Notebook: reworking a minibinder against an unannotated Planctomycetaceae protein

The target is an unannotated protein from a Planctomycetaceae bacterium; the sequence used here may be one domain of it. Every structure and outcome below is a prediction model's view of the interface, not a laboratory result.

Target sequence: MGTIIEPGASILKDWVLKAKEYAPIIYDPNIRSSVIPDRSRYQEVVKNWVALSNVVKASEDDLAWLYPDTDPLEIARSWVSLGVELVVITKGENGIVGVTENQEVSIPGVQVDVIDTVGAGDTVGAVLVEALVEFGLEKLTSELLSHTLHRAVLAAAITCSRLGANPPTKTELL

Starting binder, 67 residues: SYRKNAVLILNDIEFIAEQDPEIRELMKKAVEDDGSDEKERKLVPKVFEKILKRRKEELEKLLEENN

In silico complex, binder last:
């Protein structure tokens, strides 16, 4: 059973509220509907964690399961209105979208022979952590957003491919 | 300013708190202590170090392959 389920969550939530003054928070809902099939409960849990987060990363498929009647971009914009500074929507081989208060950046995917999709989401998360550590939240959500998302698309494609039969061009990295 | 070189991944925090009783107890004490900036300043980097250890090999692999 996942740790996002009560009863321990209230202590964790209270700690996160204090800790966020000292470090940015990244959240990935990472929906596991086989574990918690109740959509309404999942929506409530996700909304509460999103409200505590600086950066949220979610797959298009997770958003479609969570809110089947709402466009993923509308979901991302609503989360930004709750105070999230960056929402990253991963679209598998179709690329990635980043949404902030001032920008919406879409990076197309790279067509590769997919061998294993395991770890692609974690790879995007790792690129976001790298950017936060090296450049900080303000730069990530402004002048470095497009560059970081392009780097994330490339890293995720390599993770899925191992063979790199169709590597991204330098233009796609920019 | 987040100039502590720390980033918290909420998903990993849940796992670490579940698996590490010492960290879980420190989190409880920090919540219970009404003015514990010092406790948080010590605990946050410690939690980030544990997160980074779990993810470091993947990040380093990506950096080496992205030329």
């Amino acid at each position: 059973m996942g740790t996002i389920i009560e009863p321990g969550a209230s202590i964790l939530k209270d700690w996160v509220l204090k800790a966020k003054e000292y470090a940015p928070i990244i959240y990935d809902p990472n929906i596991r509907s086989s574990v918690i099939p109740d959509r309404s409960r999942y929506q409530e849990v996700v909304k509460n964690w999103v409200a505590l987060s600086n950066v949220v990363k979610a797959s298009e498929d997770d958003l479609a399961w969570l809110y089947p009647d709402t466009d993923p971009l509308e979901i991302a914009r609503s989360w930004v209105s709750l105070g999230v500074e960056l929402v990253v929507i991963t679209k598998g081989e179709n690329g990635i979208v980043g949404v902030t208060e001032n920008q919406e950046v879409s990076i197309p995917g790279v067509q590769v022979d997919v061998i294993d999709t395991v770890g692609a989401g974690d790879t995007v998360g790792a690129v976001l952590v790298e950017a936060l550590v090296e450049f900080g939240l303000e730069k990530l959500t402004s002048e470095l957003l497009s560059h970081t998302l392009h780097r994330a698309v490339l890293a995720a494609a390599i993770t899925c491919s191992r063979l790199g039969a169709n590597p991204p061009t330098k233009t796609e990295l920019l | 300013s987040y100039r502590k070189n720390a980033v918290l991944i909420l998903n990993d925090i849940e796992f670490i708190a579940e698996q590490d009783p010492e960290i879980r107890e420190l989190m409880k004490k920090a919540v219970e202590d009404d003015g514990s900036d010092e406790k948080e300043r010590k605990l946050v980097p410690k939690v980030f170090e544990k997160i980074l250890k779990r993810r470091k090999e993947e990040l380093e692999k990506l950096l080496e392959e992205n030329n």

The target site is largely apolar. Its helices offer Leu12, Trp15, Ala19 and Tyr22, then Ala126, Val129 and Val133; its strands add Ile25, Ile26 and Tyr27. Charged target residues, among them Lys18, Asp122 and Arg162, are scattered through the site.

The binder meets this surface with a loop and three helices. Its Leu8 and Leu10 pair backbone to backbone with the target's Ile26, and its Ile13, Leu43, Val44 and Val47 pack against the target's Trp15. Each step below changes the template, meaning the design the model ranks best so far.

Step 1. The swap is isoleucine 9 to serine, in the binder's loop before helix 1. Ile9 packs against the target's Val129. With serine, the modelled interface deteriorates, and the template stays as it is. Ser9 only grazes the target's Ile26, the pose shifts, and the binder's Val7 loses its own contact with Ile26. The likely reason is that serine is too small and polar to cover an apolar patch.

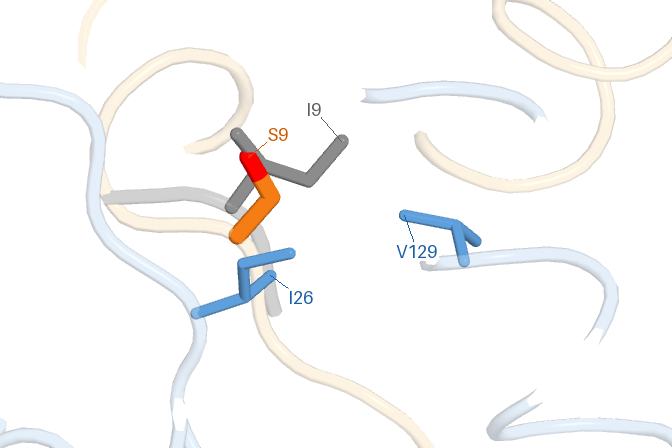
Isoleucine 9 to serine in close-up: old side chain gray, new one orange, and the target's Ile26 and Val129 blue. These views use one predicted model apiece and draw its polar contacts as dashes; the text goes by what most predictions agree on, which may be fewer bonds.

Step 2. The swap is glutamate 40 to valine, on the binder's helix 3. Glu40 hydrogen-bonds to the target's Trp15 and also packs on Trp15, Lys18 and Tyr22. With valine, the design is more likely to bind, by the model, and Val40 enters the template. It packs on the target's Lys18, Ala19 and Tyr22. Elsewhere, the binder's Ser36 gains a hydrogen bond to Lys18, while Ala30 loses one. An apolar side chain probably suits Ala19 and the ring of Tyr22 better than a charged one, even at the price of the Trp15 hydrogen bond.

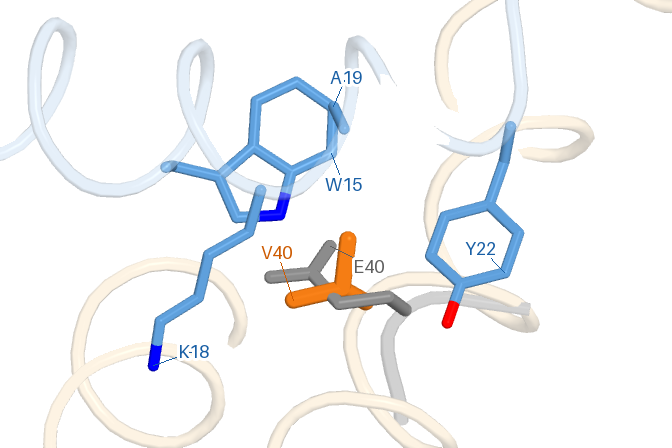
Glutamate 40 to valine, with the target's Trp15, Lys18, Ala19 and Tyr22.

Step 3. Four swaps come together: arginine 3 to histidine, isoleucine 13 to methionine, leucine 59 to arginine and leucine 62 to glutamate. Arg3 has no steady contact. Ile13 packs on the target's Leu12 and Trp15, Leu59 on Ala126 and Val129, and Leu62 on Ala126 and Val127. The result is a predicted loss, so none of the four is kept. His3 pairs backbone to backbone with the target's Tyr22, and Met13 keeps both of Ile13's contacts. Arg59's side chain bonds to the backbone of Pro167 but lies near the like-charged Arg162; Glu62 hardly meets Ala165. The loss can't be assigned to any one swap.

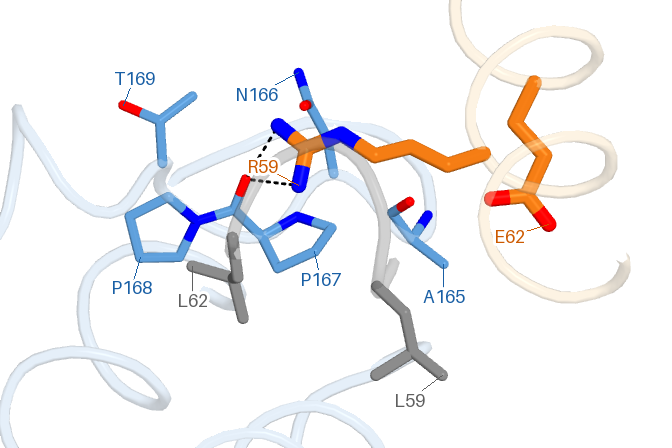
Leucine 59 to arginine and leucine 62 to glutamate, the old binder laid onto the new pose, with the target's Ala165, Asn166, Pro167, Pro168 and Thr169.

Step 4. Four swaps again: asparagine 5 to histidine, leucine 10 to isoleucine, alanine 17 to methionine and lysine 39 to glycine. Asn5 brushes the target's Val133, and Ala17 brushes Leu12. Leu10 packs on Val16, Ile25, Tyr27 and Trp49 and pairs with the backbone of Ile26. Lys39 touches nothing steadily. Predicted binding is stronger, and all four swaps join Val40 in the template. His5 now packs on the target's Val133, and Met17 on Gly8, Ile11 and Leu12. Ile10 gives up Val16 but keeps its other contacts, and Gly39 remains without any. Methionine's longer apolar side chain plausibly helps, though the gain belongs to the group.

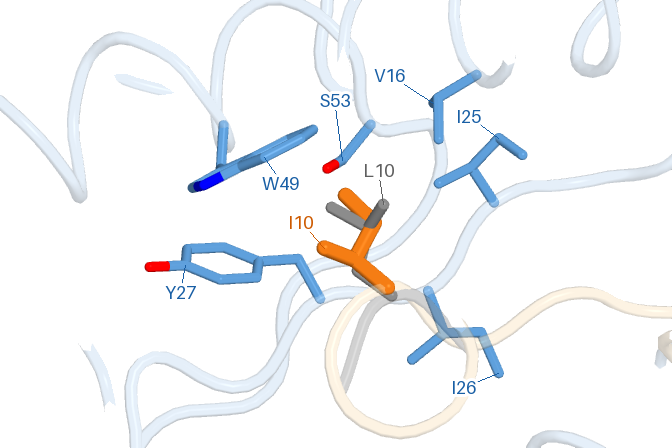
Leucine 10 to isoleucine, with the target's Val16, Ile25, Ile26, Tyr27, Trp49 and Ser53.

Step 5. The swap is aspartate 37 to proline, on the binder's helix 3. Asp37 makes only a light contact with the target's Tyr22. The modelled interface is essentially unchanged, and the template keeps Asp37. Pro37 touches Tyr22 just as lightly. The binder's His5 loses Val133 while its Val31 gains Lys18. The side chain at 37 probably contributes little either way.

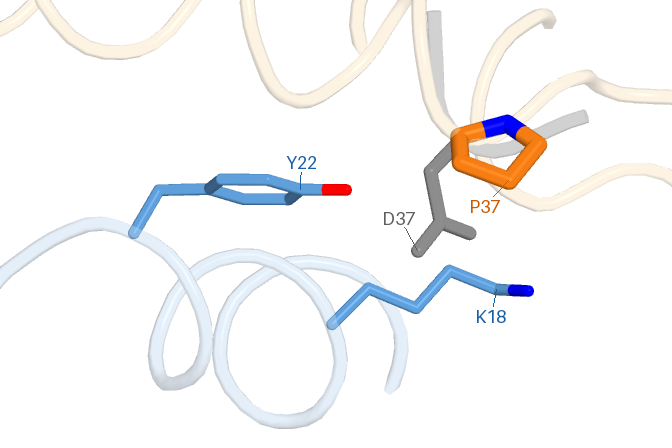
Aspartate 37 to proline, with the target's Lys18 and Tyr22.

Step 6. Four swaps: arginine 3 to proline, isoleucine 9 to serine, methionine 27 to lysine and glutamate 57 to proline. On the target, Arg3 packs on Val133, Ile9 on Val129, Met27 on Trp15 and Glu57 on Pro167. The modelled interface deteriorates sharply, and the template is untouched. Pro3 and Pro57 hold no steady contact, Ser9 grazes Ile26, and Lys27 packs on Ile11 instead of Trp15. The binder's Val7 and Leu8 lose contacts too. Serine 9 also does badly alone in step 1, so it is a probable contributor; the shares of the other three remain unknown.

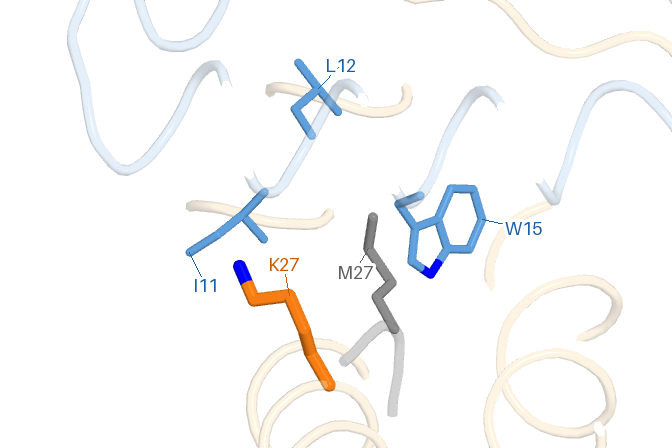
Methionine 27 to lysine, with the target's Ile11, Leu12 and Trp15.

Step 7. The swap is alanine 6 to proline, in the binder's first loop. Ala6 lies lightly against the target's Ala23 and Pro24. Predicted binding holds level, and Ala6 stays in the template. Pro6 packs more firmly on Ala23, but a contact this small probably carries little weight.

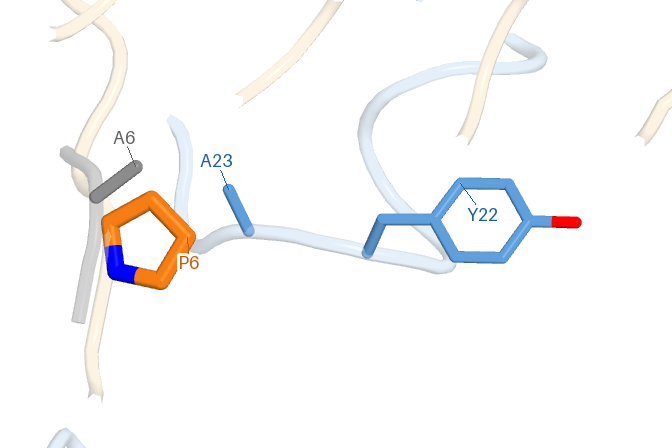
Alanine 6 to proline, with the target's Tyr22 and Ala23.

Step 8. Four swaps: lysine 4 to glutamine, methionine 27 to aspartate, alanine 30 to proline and leucine 63 to glutamine. Lys4 skims the target's Val133 and Glu134, and Ala30 skims Trp15 and Lys18. Met27 packs on Trp15, and Leu63 on Glu130 and Val133. The design becomes much less likely to bind, by the model, and the template stands. The model finds no placement it trusts, so there are no new contacts to read. Asp27, a charge where an apolar side chain met Trp15, is one suspect among four.

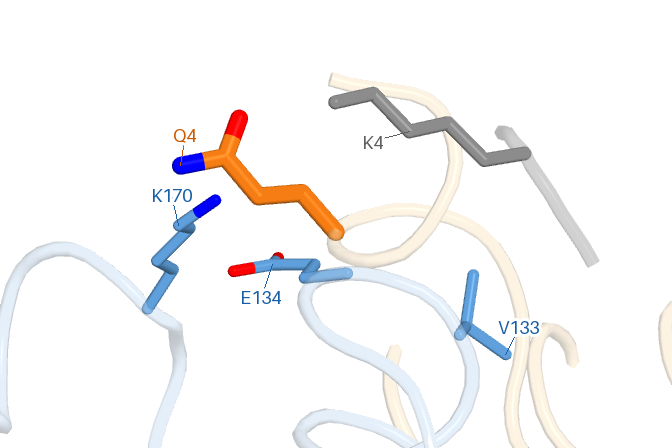
Lysine 4 to glutamine, the variant laid onto the earlier design's pose, with the target's Val133, Glu134 and Lys170.

Step 9. Four swaps: alanine 6 to proline, glutamine 19 to asparagine, glutamate 58 to arginine and leucine 62 to glutamate. Ala6 brushes the target's Ala23 and Pro24, and Gln19 touches nothing steadily. Glu58 packs on Asp122, Ala126 and Pro167 despite sharing Asp122's charge. Leu62 packs on Ala126, Val127 and Glu130. The prediction barely moves, and nothing is carried forward. Pro6 still only brushes the target, while Asn19, Arg58 and Glu62 have no steady contact. The binder's Glu57 and Leu59 lose contacts as well. Why so much lost contact costs nothing, the contacts don't say.

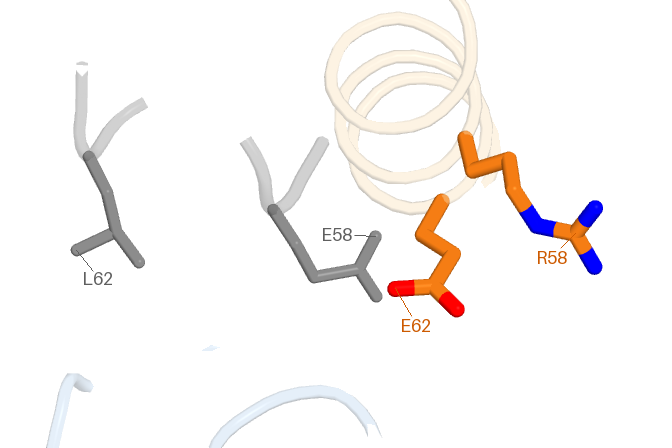
Glutamate 58 to arginine and leucine 62 to glutamate, the old binder laid onto the new pose, with no target residue close enough to be drawn.

Step 10. The swap is leucine 62 to tyrosine, on the binder's helix 3. Leu62 packs on the target's Ala126, Val127 and Glu130. The outcome is a near tie, and Leu62 stays. Tyr62 finds different partners on the target: a hydrogen bond to Asp116 and packing on Val118, Gly164 and Ala165. Tyrosine is both aromatic and polar, so these new contacts may offset the lost ones.

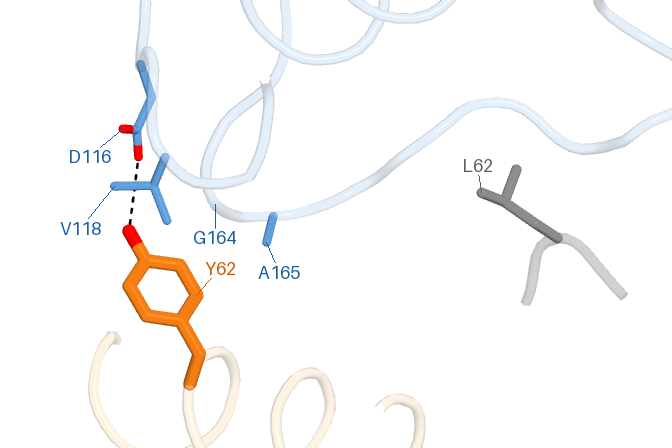
Leucine 62 to tyrosine, the old binder laid onto the new pose, with the target's Asp116, Val118, Gly164 and Ala165.

Step 11. The swap is leucine 59 to arginine, also on helix 3. Leu59 packs on the target's Ala126 and Val129. By the model, binding is about as likely as before, and the template keeps Leu59. Arg59 has no steady contact, and the binder's Arg55 loses its salt bridge with the target's Asp122. The contacts alone would suggest a loss, and they don't explain its absence.

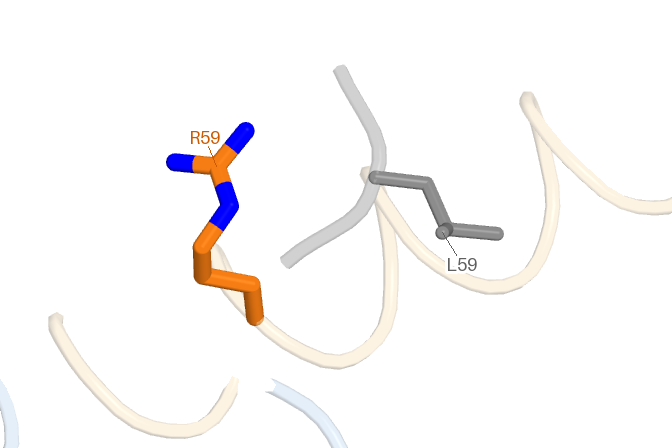
Leucine 59 to arginine, the old binder laid onto the new pose, with no target residue close enough to be drawn.

Step 12. The swap is lysine 4 to asparagine, in the binder's first loop. Lys4 just reaches the target's Val133 and Glu134. There is no real change in the prediction, and Lys4 remains. Asn4 makes no steady contact; with so little there to begin with, little was probably at stake.

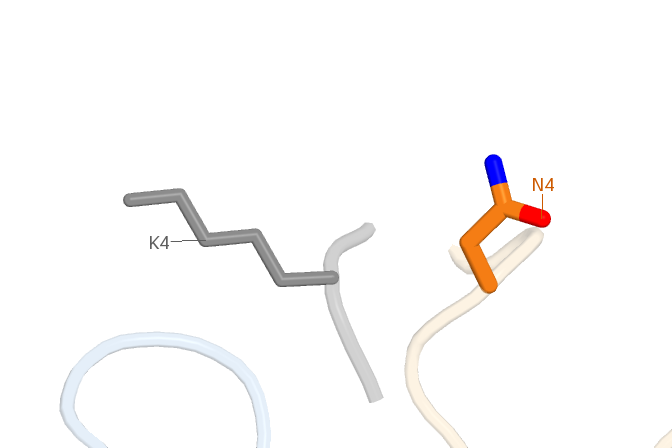
Lysine 4 to asparagine, the old binder laid onto the new pose, with no target residue close enough to be drawn.

Step 13. Four swaps: glycine 35 to alanine, glutamate 58 to arginine, lysine 61 to arginine and asparagine 67 to glutamine. Gly35 and Asn67 touch nothing steadily. Glu58 packs on the target's Asp122, Ala126 and Pro167. Lys61 hydrogen-bonds to Asn166 and to the backbone of Pro167, and packs on Pro167 and Thr169, though Arg162 nearby shares its charge. The modelled interface comes out even, and the template is unaltered. The pose shifts: Arg58 forms a salt bridge with the oppositely charged Asp122, while Arg61 loses its steady contacts. Those changes may cancel.

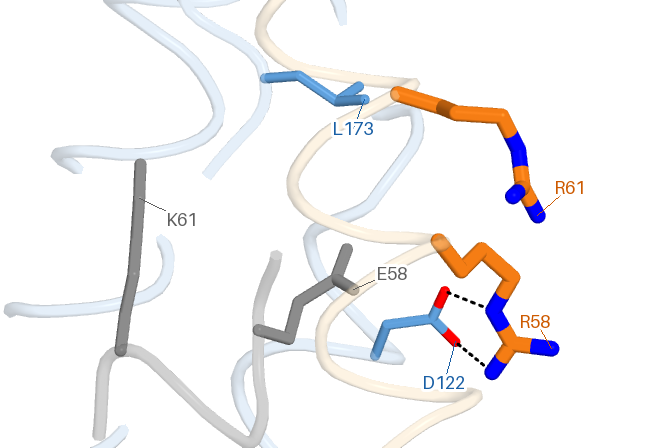
Glutamate 58 to arginine and lysine 61 to arginine, the old binder laid onto the new pose, with the target's Asp122 and Leu173.

Step 14. The swap is lysine 61 to arginine, alone. Lys61 has the target contacts given in step 13. Predicted binding is again level, and Lys61 stays. Arg61 keeps only its packing on the target's Thr169. The positive charge is preserved, but the lost hydrogen bonds seem to matter little to the model.

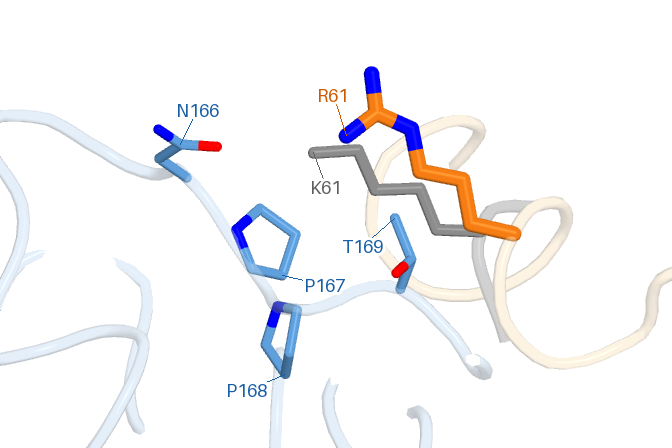
Lysine 61 to arginine, with the target's Asn166, Pro167, Pro168 and Thr169.

Step 15. The swap is lysine 4 to isoleucine. Lys4 has only its faint touch on the target's Val133 and Glu134. The model sees no clear difference, and the template retains Lys4. Ile4 packs on the target's Pro24, Leu132 and Gly136, as an apolar side chain might. Meanwhile the binder's His5 loses Val133 and its Leu62 loses Glu130, which may balance the gain.

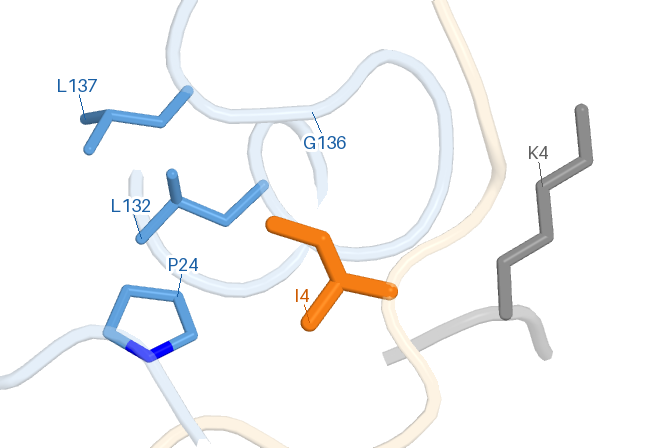
Lysine 4 to isoleucine, the old binder laid onto the new pose, with the target's Pro24, Leu132, Gly136 and Leu137.

Step 16. Four swaps: valine 31 to tyrosine, valine 44 to methionine, valine 47 to alanine and glutamate 58 to phenylalanine. All three valines pack on the target's Trp15, with Val31 also on Asp14 and Val44 on Ala19. Glu58 packs on Asp122, Ala126 and Pro167. There is a large predicted loss, and the template is kept. No reliable pose emerges. Three changes of side-chain size around Trp15 may upset the fit, but the swaps can't be separated.

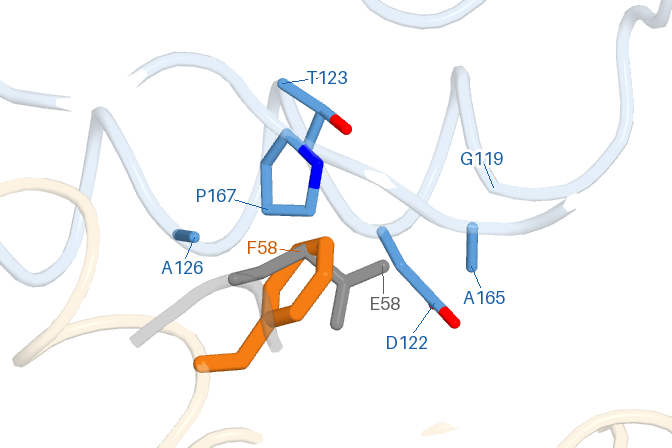
Glutamate 58 to phenylalanine, with the target's Gly119, Asp122, Thr123, Ala126, Ala165 and Pro167.

Step 17. Four swaps: isoleucine 10 to methionine, valine 31 to isoleucine, aspartate 33 to threonine and phenylalanine 48 to leucine. Ile10 packs on the target's Ile25, Tyr27 and Trp49 and pairs with Ile26's backbone. Val31 packs on Asp14 and Trp15, Phe48 on Val129 and Val133, and Asp33 has no steady contact. Predicted binding is much weaker, and the template holds. Again the model settles on no dependable pose. All four replacements are uncharged, so added charge is not the explanation; the contacts don't reveal which swap matters.

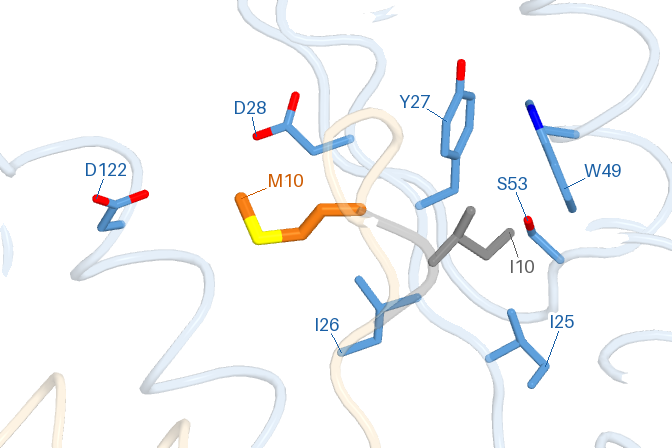
Isoleucine 10 to methionine, the variant laid onto the earlier design's pose, with the target's Ile25, Ile26, Tyr27, Asp28, Trp49, Ser53 and Asp122.

The overall best is the template set in step 4, carrying His5, Ile10, Met17, Gly39 and Val40. The model ranks it far above the start.

Final design: SYRKHAVLIINDIEFIMEQDPEIRELMKKAVEDDGSDEGVRKLVPKVFEKILKRRKEELEKLLEENN

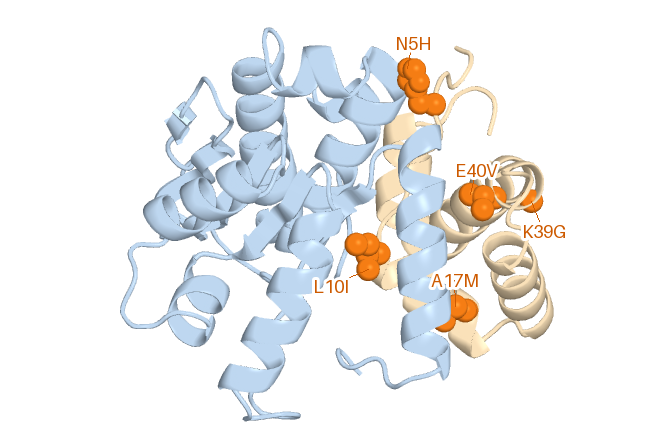
The whole final complex, target pale blue and binder pale orange, with the side chains that differ from the start as orange spheres.

What this target wants, by these predictions, is an apolar binder face. Position 9 favors isoleucine over serine, whose swap does worse alone and appears again in a failed group. Position 40 favors valine over glutamate beside the target's Ala19 and Tyr22, the clearest single gain. Around the target's Trp15, the binder's Met27, Val31, Val44 and Val47 are best left alone: groups that alter them fail badly, though no single swap is proven at fault. The same caution covers Ile10 and Phe48. Histidine 5, isoleucine 10, methionine 17 and glycine 39 are favored only as a set.

Other positions look forgiving. Single swaps at 4, 6, 37, 59, 61 and 62 leave the prediction about level, even where contacts vanish, so a contact count is a poor guide there. Arginine 59 and glutamate 62 do, however, belong to the losing group of step 3. Arginine 58 can pair with the target's Asp122, but brings no predicted gain in either group that includes it. The predictions favor keeping the apolar core, avoiding polar or charged side chains against it, and testing swaps there one at a time.